# Tuning a nanobody against a Deinococcus CopG family regulator

A lone methionine, long, flexible and nonpolar, sits in a mostly helical site on this CopG family transcriptional regulator from Deinococcus. Leucines and valines keep it company, along with several glutamates and arginines.

Target sequence: MTQVKFGRHLHEKPPFEINDLTFSGLPLSLAEERRLATSGEGETEADLMNAVLDALAEVLNARAQGRHVDAGWLTENLAPADVEGILDYLRTGTAS

Starting nanobody: QVQLVESGGGVVQPGRSLRLSCAASGSIIRIFGMGWYRQAPGKQRELVASIKSSDGSTNYADSVKGRFTISRDNSKNTMYLQMNSLKPEDTAVYYCYARGLVVTPSDTLEINNYWGQGTQVTVSS

Predicted starting complex, target first:
Amino acid sequence: MTQVKFGRHLHEKPPFEINDLTFSGLPLSLAEERRLATSGEGETEADLMNAVLDALAEVLNARAQGRHVDAGWLTENLAPADVEGILDYLRTGTAS
Amino acid sequence: QVQLVESGGGVVQPGRSLRLSCAASGSIIRIFGMGWYRQAPGKQRELVASIKSSDGSTNYADSVKGRFTISRDNSKNTMYLQMNSLKPEDTAVYYCYARGLVVTPSDTLEINNYWGQGTQVTVSS
Repeated sequence: MTQVKFGRHLHEKPPFEINDLTFSGLPLSLAEERRLATSGEGETEADLMNAVLDALAEVLNARAQGRHVDAGWLTENLAPADVEGILDYLRTGTAS
Repeated sequence: QVQLVESGGGVVQPGRSLRLSCAASGSIIRIFGMGWYRQAPGKQRELVASIKSSDGSTNYADSVKGRFTISRDNSKNTMYLQMNSLKPEDTAVYYCYARGLVVTPSDTLEINNYWGQGTQVTVSS
């Protein structure tokens, strides 16, 4: 008899690359979704954008198979659409 | 292309309640805050209630404190305004407002302010 199983590892997608760095396709956890949704609010637009990129870097680094990244690296290596694309890829059951 | 869509407005008698909803859609990376403004005939648009995404802190106009409650579901980019004990002076067009980081159609990251088209609330006997 087949048991019903849950867990975000059951929904892991193939690894993906950003330039020369590889990251696992483990879906976002609820904690990671909360981190992305509540990352700090600075007074400038630059502060707000950096807070989002810092949260994205943390999510990526939890999946990194090589070097870790930071907000500065992401700014230099991601196009704006890539930010949305990575988050969509990591979300279970996401419809674009 | 970010859109805010309000719903829940209508005509009610004084003392009754209404619940407004605002759904944000589009290529939204993050919403930093949302709120409700209102504009009565002949008056300037005024803040009614706001809520921050970072800590859920709220702010209310003095005229609505204790009667109105703002809430947000971050997972759905949806905000609500529960309006209790409505008074004739609450009559206005209510506008949803959001500030967010978005991917524009020209593939840029921008932080912009967005407004809904408004929903009419009329409190009349």

Residues are numbered sequentially along each chain, not by an antibody scheme. All structures and binding outcomes here were computed, not measured. Each round mutated the nanobody and compared it with the parent, the best design up to that point.

## Round 1: S54R + E110R

S54R + E110R was predicted to be deleterious. In CDR2, S54 had rested against target E41, while E110 in CDR3 had no stable partner. Arginine might seem suited to a nearby glutamate, but the variant could not be placed reliably on the target.

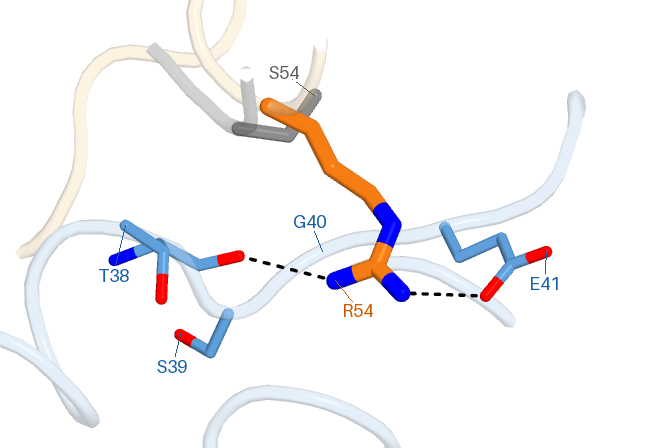
S54R near target S39 and E41, with the old side chain gray, the new one orange and target residues blue. The close-ups each come from a single predicted structure, whose polar contacts are dashed; the description keeps to bonds found in a majority of the models.

## Round 2: I29Y + R99Y + D107W + T108Y

This set was predicted to be strongly deleterious. I29 in CDR1 had lain against target V83 and E84. In CDR3, R99 had formed a salt bridge with target E45, D107 had hydrogen-bonded to the target's A81 backbone, and T108 had grazed target P80. No dependable pose emerged, perhaps because aromatic rings added bulk while removing charged partners.

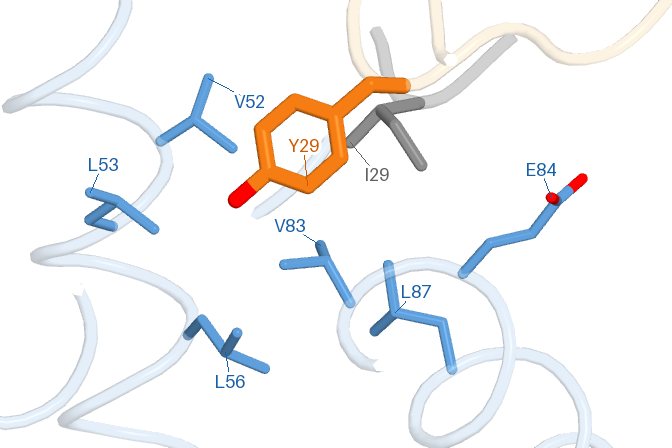
I29Y, overlaid on the parent's pose, near target V83, E84 and L87.

## Round 3: R30Y + F32L

The prediction for R30Y + F32L was deleterious. Within CDR1, R30 had hydrogen-bonded to target A37 and S39, and F32 had covered target L48 and V52. Leucine kept the nonpolar character but offered less surface than a ring. With the pose uncertain, neither mutation could be singled out.

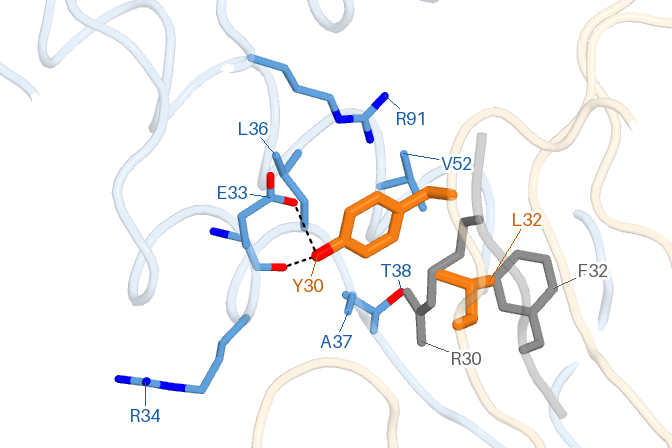
R30Y + F32L near target L36, A37 and V52.

## Round 4: S27H + L109I

S27H + L109I came out as strongly deleterious in the prediction. S27 in CDR1 had hydrogen-bonded to target E84, and L109 in CDR3 had nestled against target M49 and P80. Isoleucine branches closer to the backbone than leucine and may have fitted poorly, though no trustworthy pose was available to check.

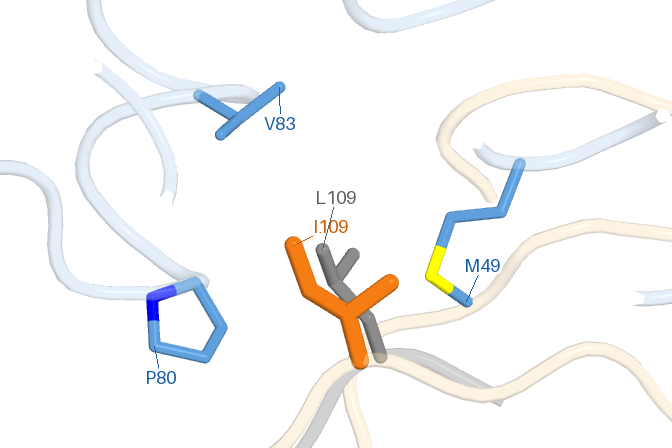
L109I near target M49, P80 and V83.

## Round 5: S27Y + I111V

This pair was also predicted to be deleterious. Tyrosine replaced the small serine bonded to target E84, and valine shortened a CDR3 side chain lying on target E45 and L48. The binding arrangement was unresolved, leaving the cause open.

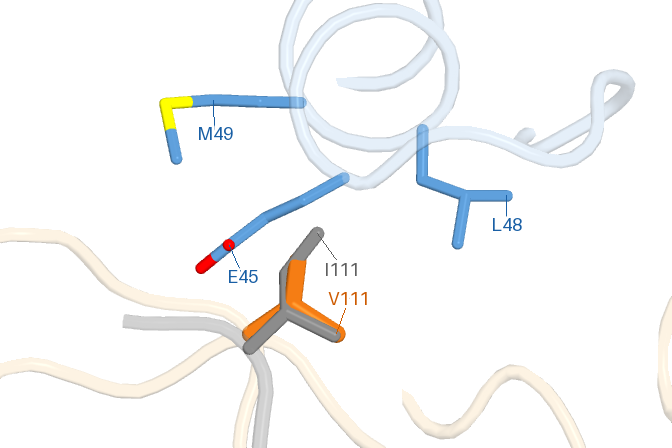
I111V near target E45, L48 and M49.

## Round 6: I29V + R30Q + D107N + I111V

Together these mutations were predicted to be beneficial, and the variant became the parent. V29 still touched target V83 and E84, and its backbone gained a hydrogen bond to target R91. Q30 gave up arginine's bonds to target A37 and S39, settling against target L36 and also bonding to R91. Neutral glutamine plausibly suited that positive neighbor better.

N107 only brushed target P80 and A81, while V111 kept isoleucine's partners. I111V had now appeared in both a loss and a gain, showing why a grouped result cannot grade each member.

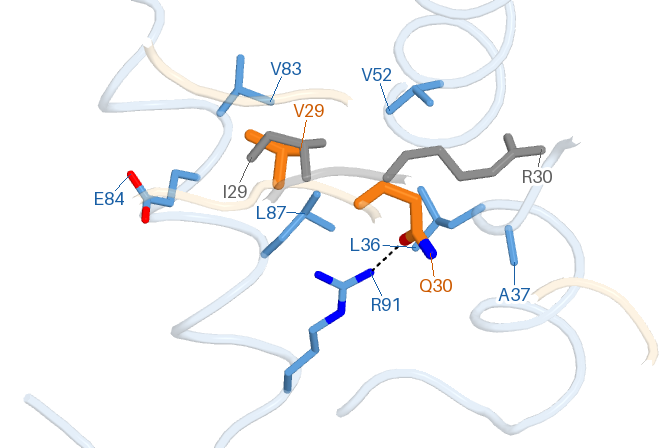
R30Q + I29V near target L36, V83, E84 and R91.

## Round 7: G26A + T108N

A deleterious effect was predicted for G26A + T108N. Position 26 in CDR1 lost its faint touch on target E84, and N108 skimmed target P80 as threonine had. Elsewhere, the nanobody's L101 lost contact with target M49, so a small loop shift may have weakened nonpolar packing.

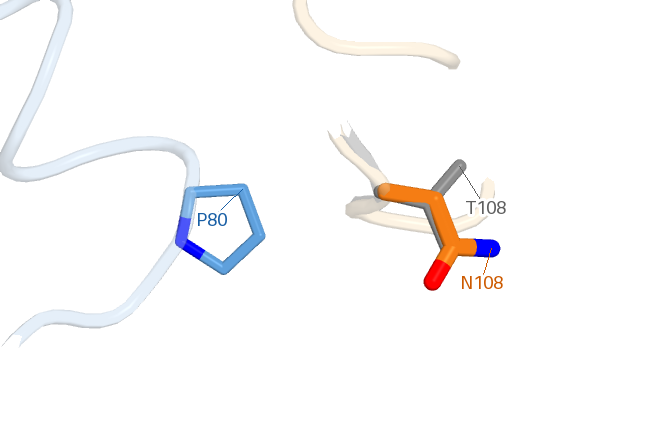
T108N beside target P80.

## Round 8: R99I + V111E

R99I + V111E was predicted to be severely deleterious, and yielded no reliable pose. R99 had by now been only lightly touching target E43 and L48, while V111 lay on target E45 and L48. Adding a carboxylate beside E45 while removing a positive charge probably invited repulsion.

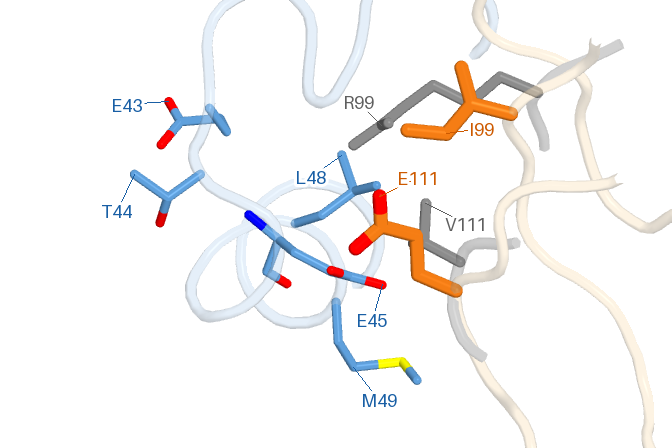
V111E + R99I near target E43, E45 and L48.

## Round 9: S54Q + T108E

Predicted to be beneficial, S54Q + T108E was carried forward. Serine had scarcely reached target A37, whereas Q54 lay against target A37 and T38 and made a backbone hydrogen bond with target R34. E108 remained at the fringe of target P80. Glutamine's longer reach was a likely explanation, although it was not tested alone.

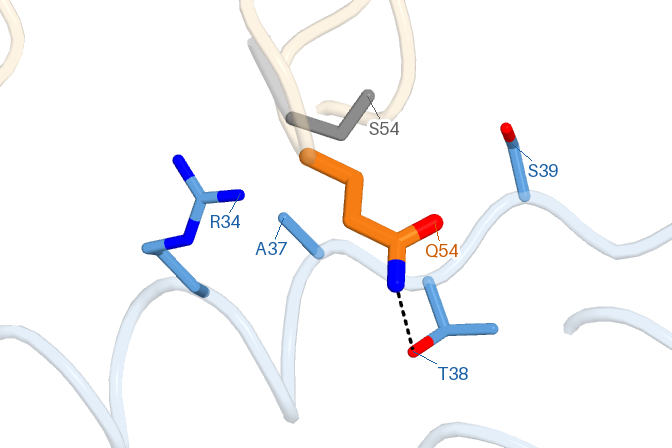
S54Q near target R34, A37 and T38.

## Round 10: S27G + F32S + L101D + E110D

The model predicted a strongly deleterious result and found no convincing pose. S27 and E110 had been marginal contacts, but F32 and L101 had together covered target L48, M49 and V52. Serine and aspartate would be poor partners for that greasy surface, since burying polar groups costs them their bonds to water.

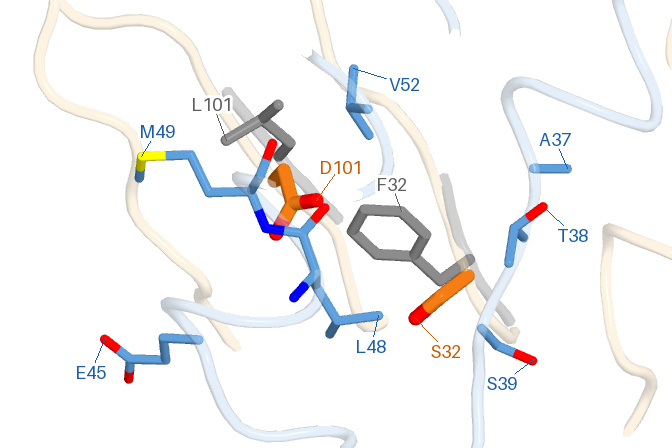
F32S + L101D, overlaid on the parent's pose, near target L48, M49 and V52.

## Round 11: G100A + S106E

G100A + S106E was predicted to be beneficial and gave the next parent. Neither CDR3 position held a steady target contact, before or after. Nearby, V111 gained target M49, while V103 lost target E84 and N107 lost a hydrogen bond to the target's A81 backbone. Alanine may have stiffened the loop, but the contacts did not clearly explain the gain.

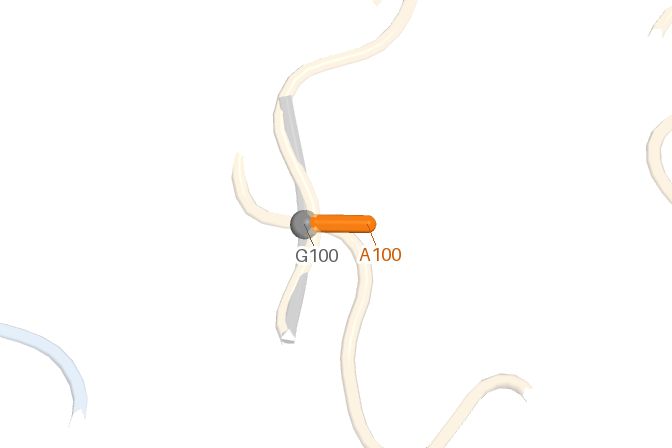
G100A, with no target residue close enough to be drawn.

## Round 12: Q30R + Q54K

This pair was predicted to be highly deleterious. R30 bonded to the backbone of target L36, A37 and T38, but glutamine's bond to target R91 disappeared, as did that of V29. K54 touched target T38 and S39 without the hydrogen bond Q54 had by then made to T38. V29 also lost target E84, and V111 lost target M49. New hydrogen bonds apparently did not make up for those displaced.

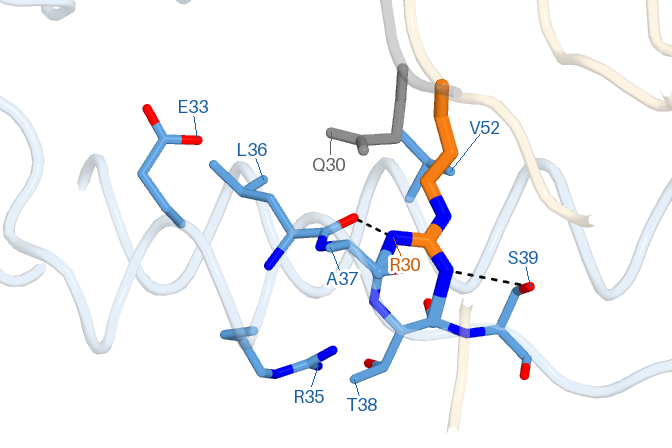
Q30R near target L36, A37, T38 and V52.

## Round 13: V29I + Q54K

For V29I + Q54K, the predicted effect was deleterious. I29 added contact with target V83 but lost the backbone bond to target R91. K54 stayed against target T38 without hydrogen-bonding to it. S27 and N107 regained bonds to target E84 and A81, respectively, which seemingly did not compensate.

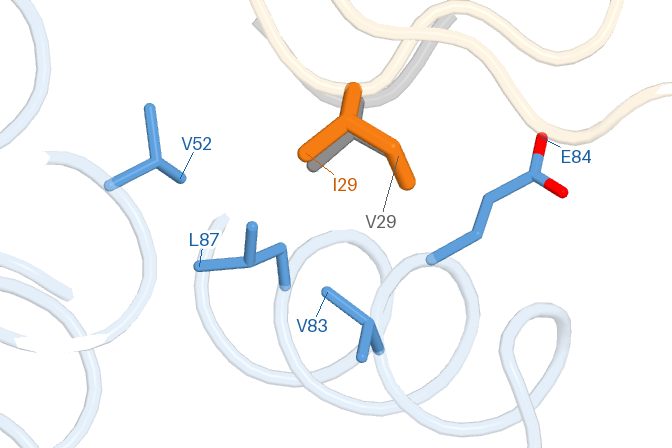
V29I near target V83, E84 and L87.

## Round 14: F32Y + S53F + L101Y + N112V

These mutations were predicted to be strongly deleterious, with no credible pose. S53 in CDR2 and N112 in CDR3 had only grazed target A37 and E45. F32 and L101 had both met target V52, where tyrosines may have brought unwanted bulk and hydroxyl groups to a nonpolar patch.

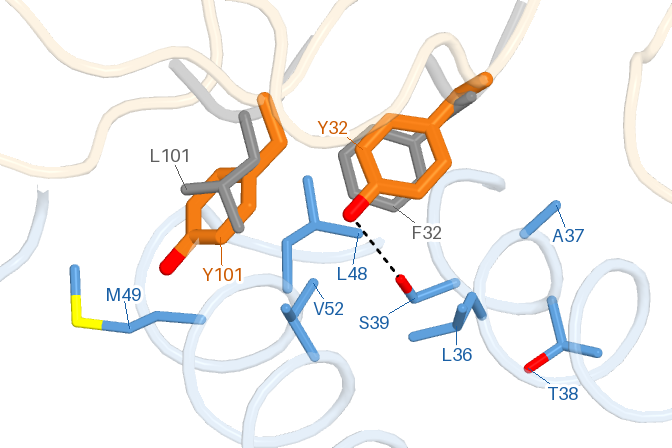
F32Y + L101Y near target L48, M49 and V52.

## Round 15: Q30D + I31M + V103I + E108Y

Another strongly deleterious prediction followed. Q30 had bonded to target R91 and lain along target L36, A37 and V52. Aspartate could attract arginine, but is shorter and harder to bury. I31 had brushed target A37, V103 had rested on target P80, and E108 had skimmed it. The uncertain pose prevented assigning blame.

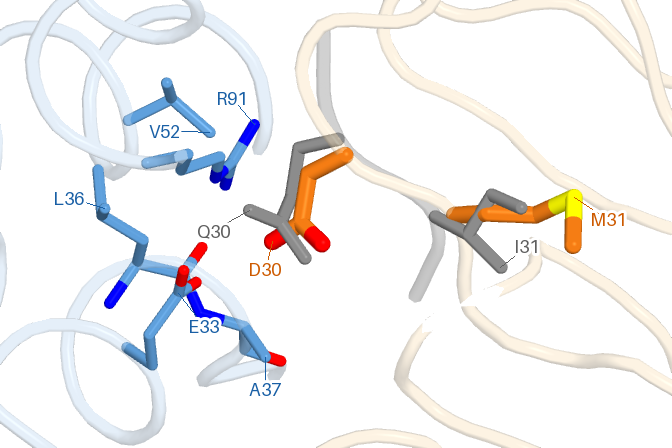
Q30D + I31M, overlaid on the parent's pose, near target L36, A37 and R91.

## Round 16: F32Y + L109I

Though chemically modest, F32Y + L109I was predicted to be severely deleterious. F32 had contacted target S39, L48 and V52, and L109 target M49 and P80. Each mutation had now twice been in a variant lacking a dependable pose, hinting at tight shape requirements.

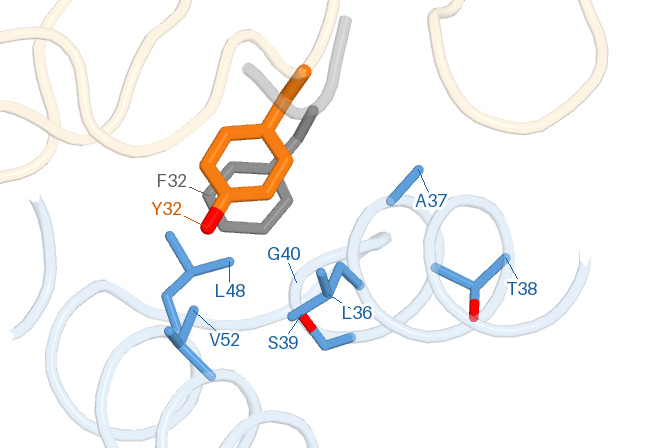
F32Y near target S39, L48 and V52.

## Round 17: V29I + V111I

Restoring both isoleucines was predicted to be strongly deleterious. I29 kept the bond to target R91 and added target V83, while I111 retained target E45, L48 and M49. Q30 lost target V52, though the nanobody's K52 and V103 gained target E41 and E84. The extra bulk may have strained the fit, but these changes hardly explained so large a drop.

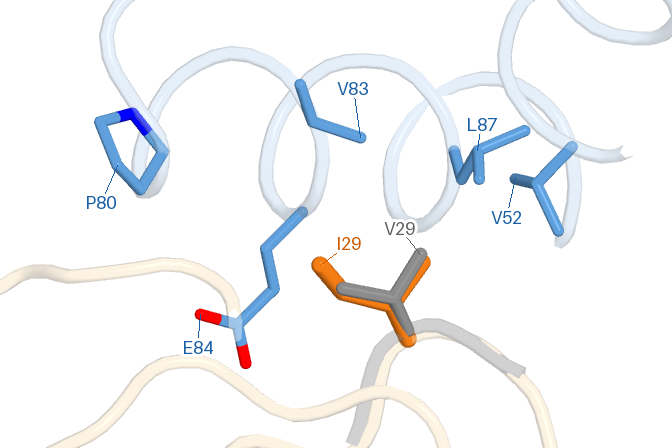
V29I near target V83, E84 and L87.

## Round 18: I28K + L101M

I28K + L101M was predicted to be deleterious. Position 28 in CDR1 went from grazing target E84 to a backbone hydrogen bond with it, and S27 also bonded to E84. M101 kept leucine's partners, target M49 and V52. The contacts offered no clear reason for the loss.

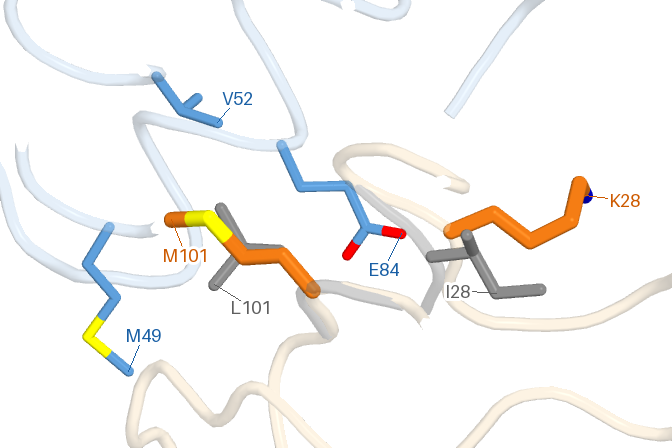
L101M + I28K near target M49, V52 and E84.

## What this target wants from a binder

The best design came from round 11 and carried I29V + R30Q + S54Q + G100A + S106E + D107N + T108E + I111V. Its interface was confidently modelled, and its predicted binding was far better than the starting nanobody's.

Final sequence: QVQLVESGGGVVQPGRSLRLSCAASGSIVQIFGMGWYRQAPGKQRELVASIKSQDGSTNYADSVKGRFTISRDNSKNTMYLQMNSLKPEDTAVYYCYARALVVTPENELEVNNYWGQGTQVTVSS

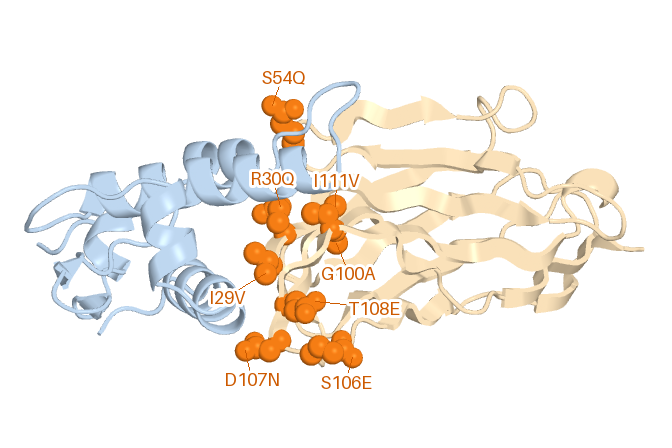
The final complex, with the target pale blue, the nanobody pale orange and side chains that differ from the start as orange spheres.

The predictions favored a nonpolar center: nanobody F32, L101, L109 and V111 over target L48, M49 and V52, with V103 and L109 against target P80 and R99 alongside L48. Around it they favored compact valine at position 29 and neutral glutamine at 30, both hydrogen-bonded to target R91, the valine through its backbone. Glutamine at 54 reached target A37 and T38.

They disfavored variants with charged or polar replacements in that center, added aromatic bulk, arginine or lysine at 54, or isoleucine at 109. Because mutations always came in groups, these preferences remain inferences about individual positions.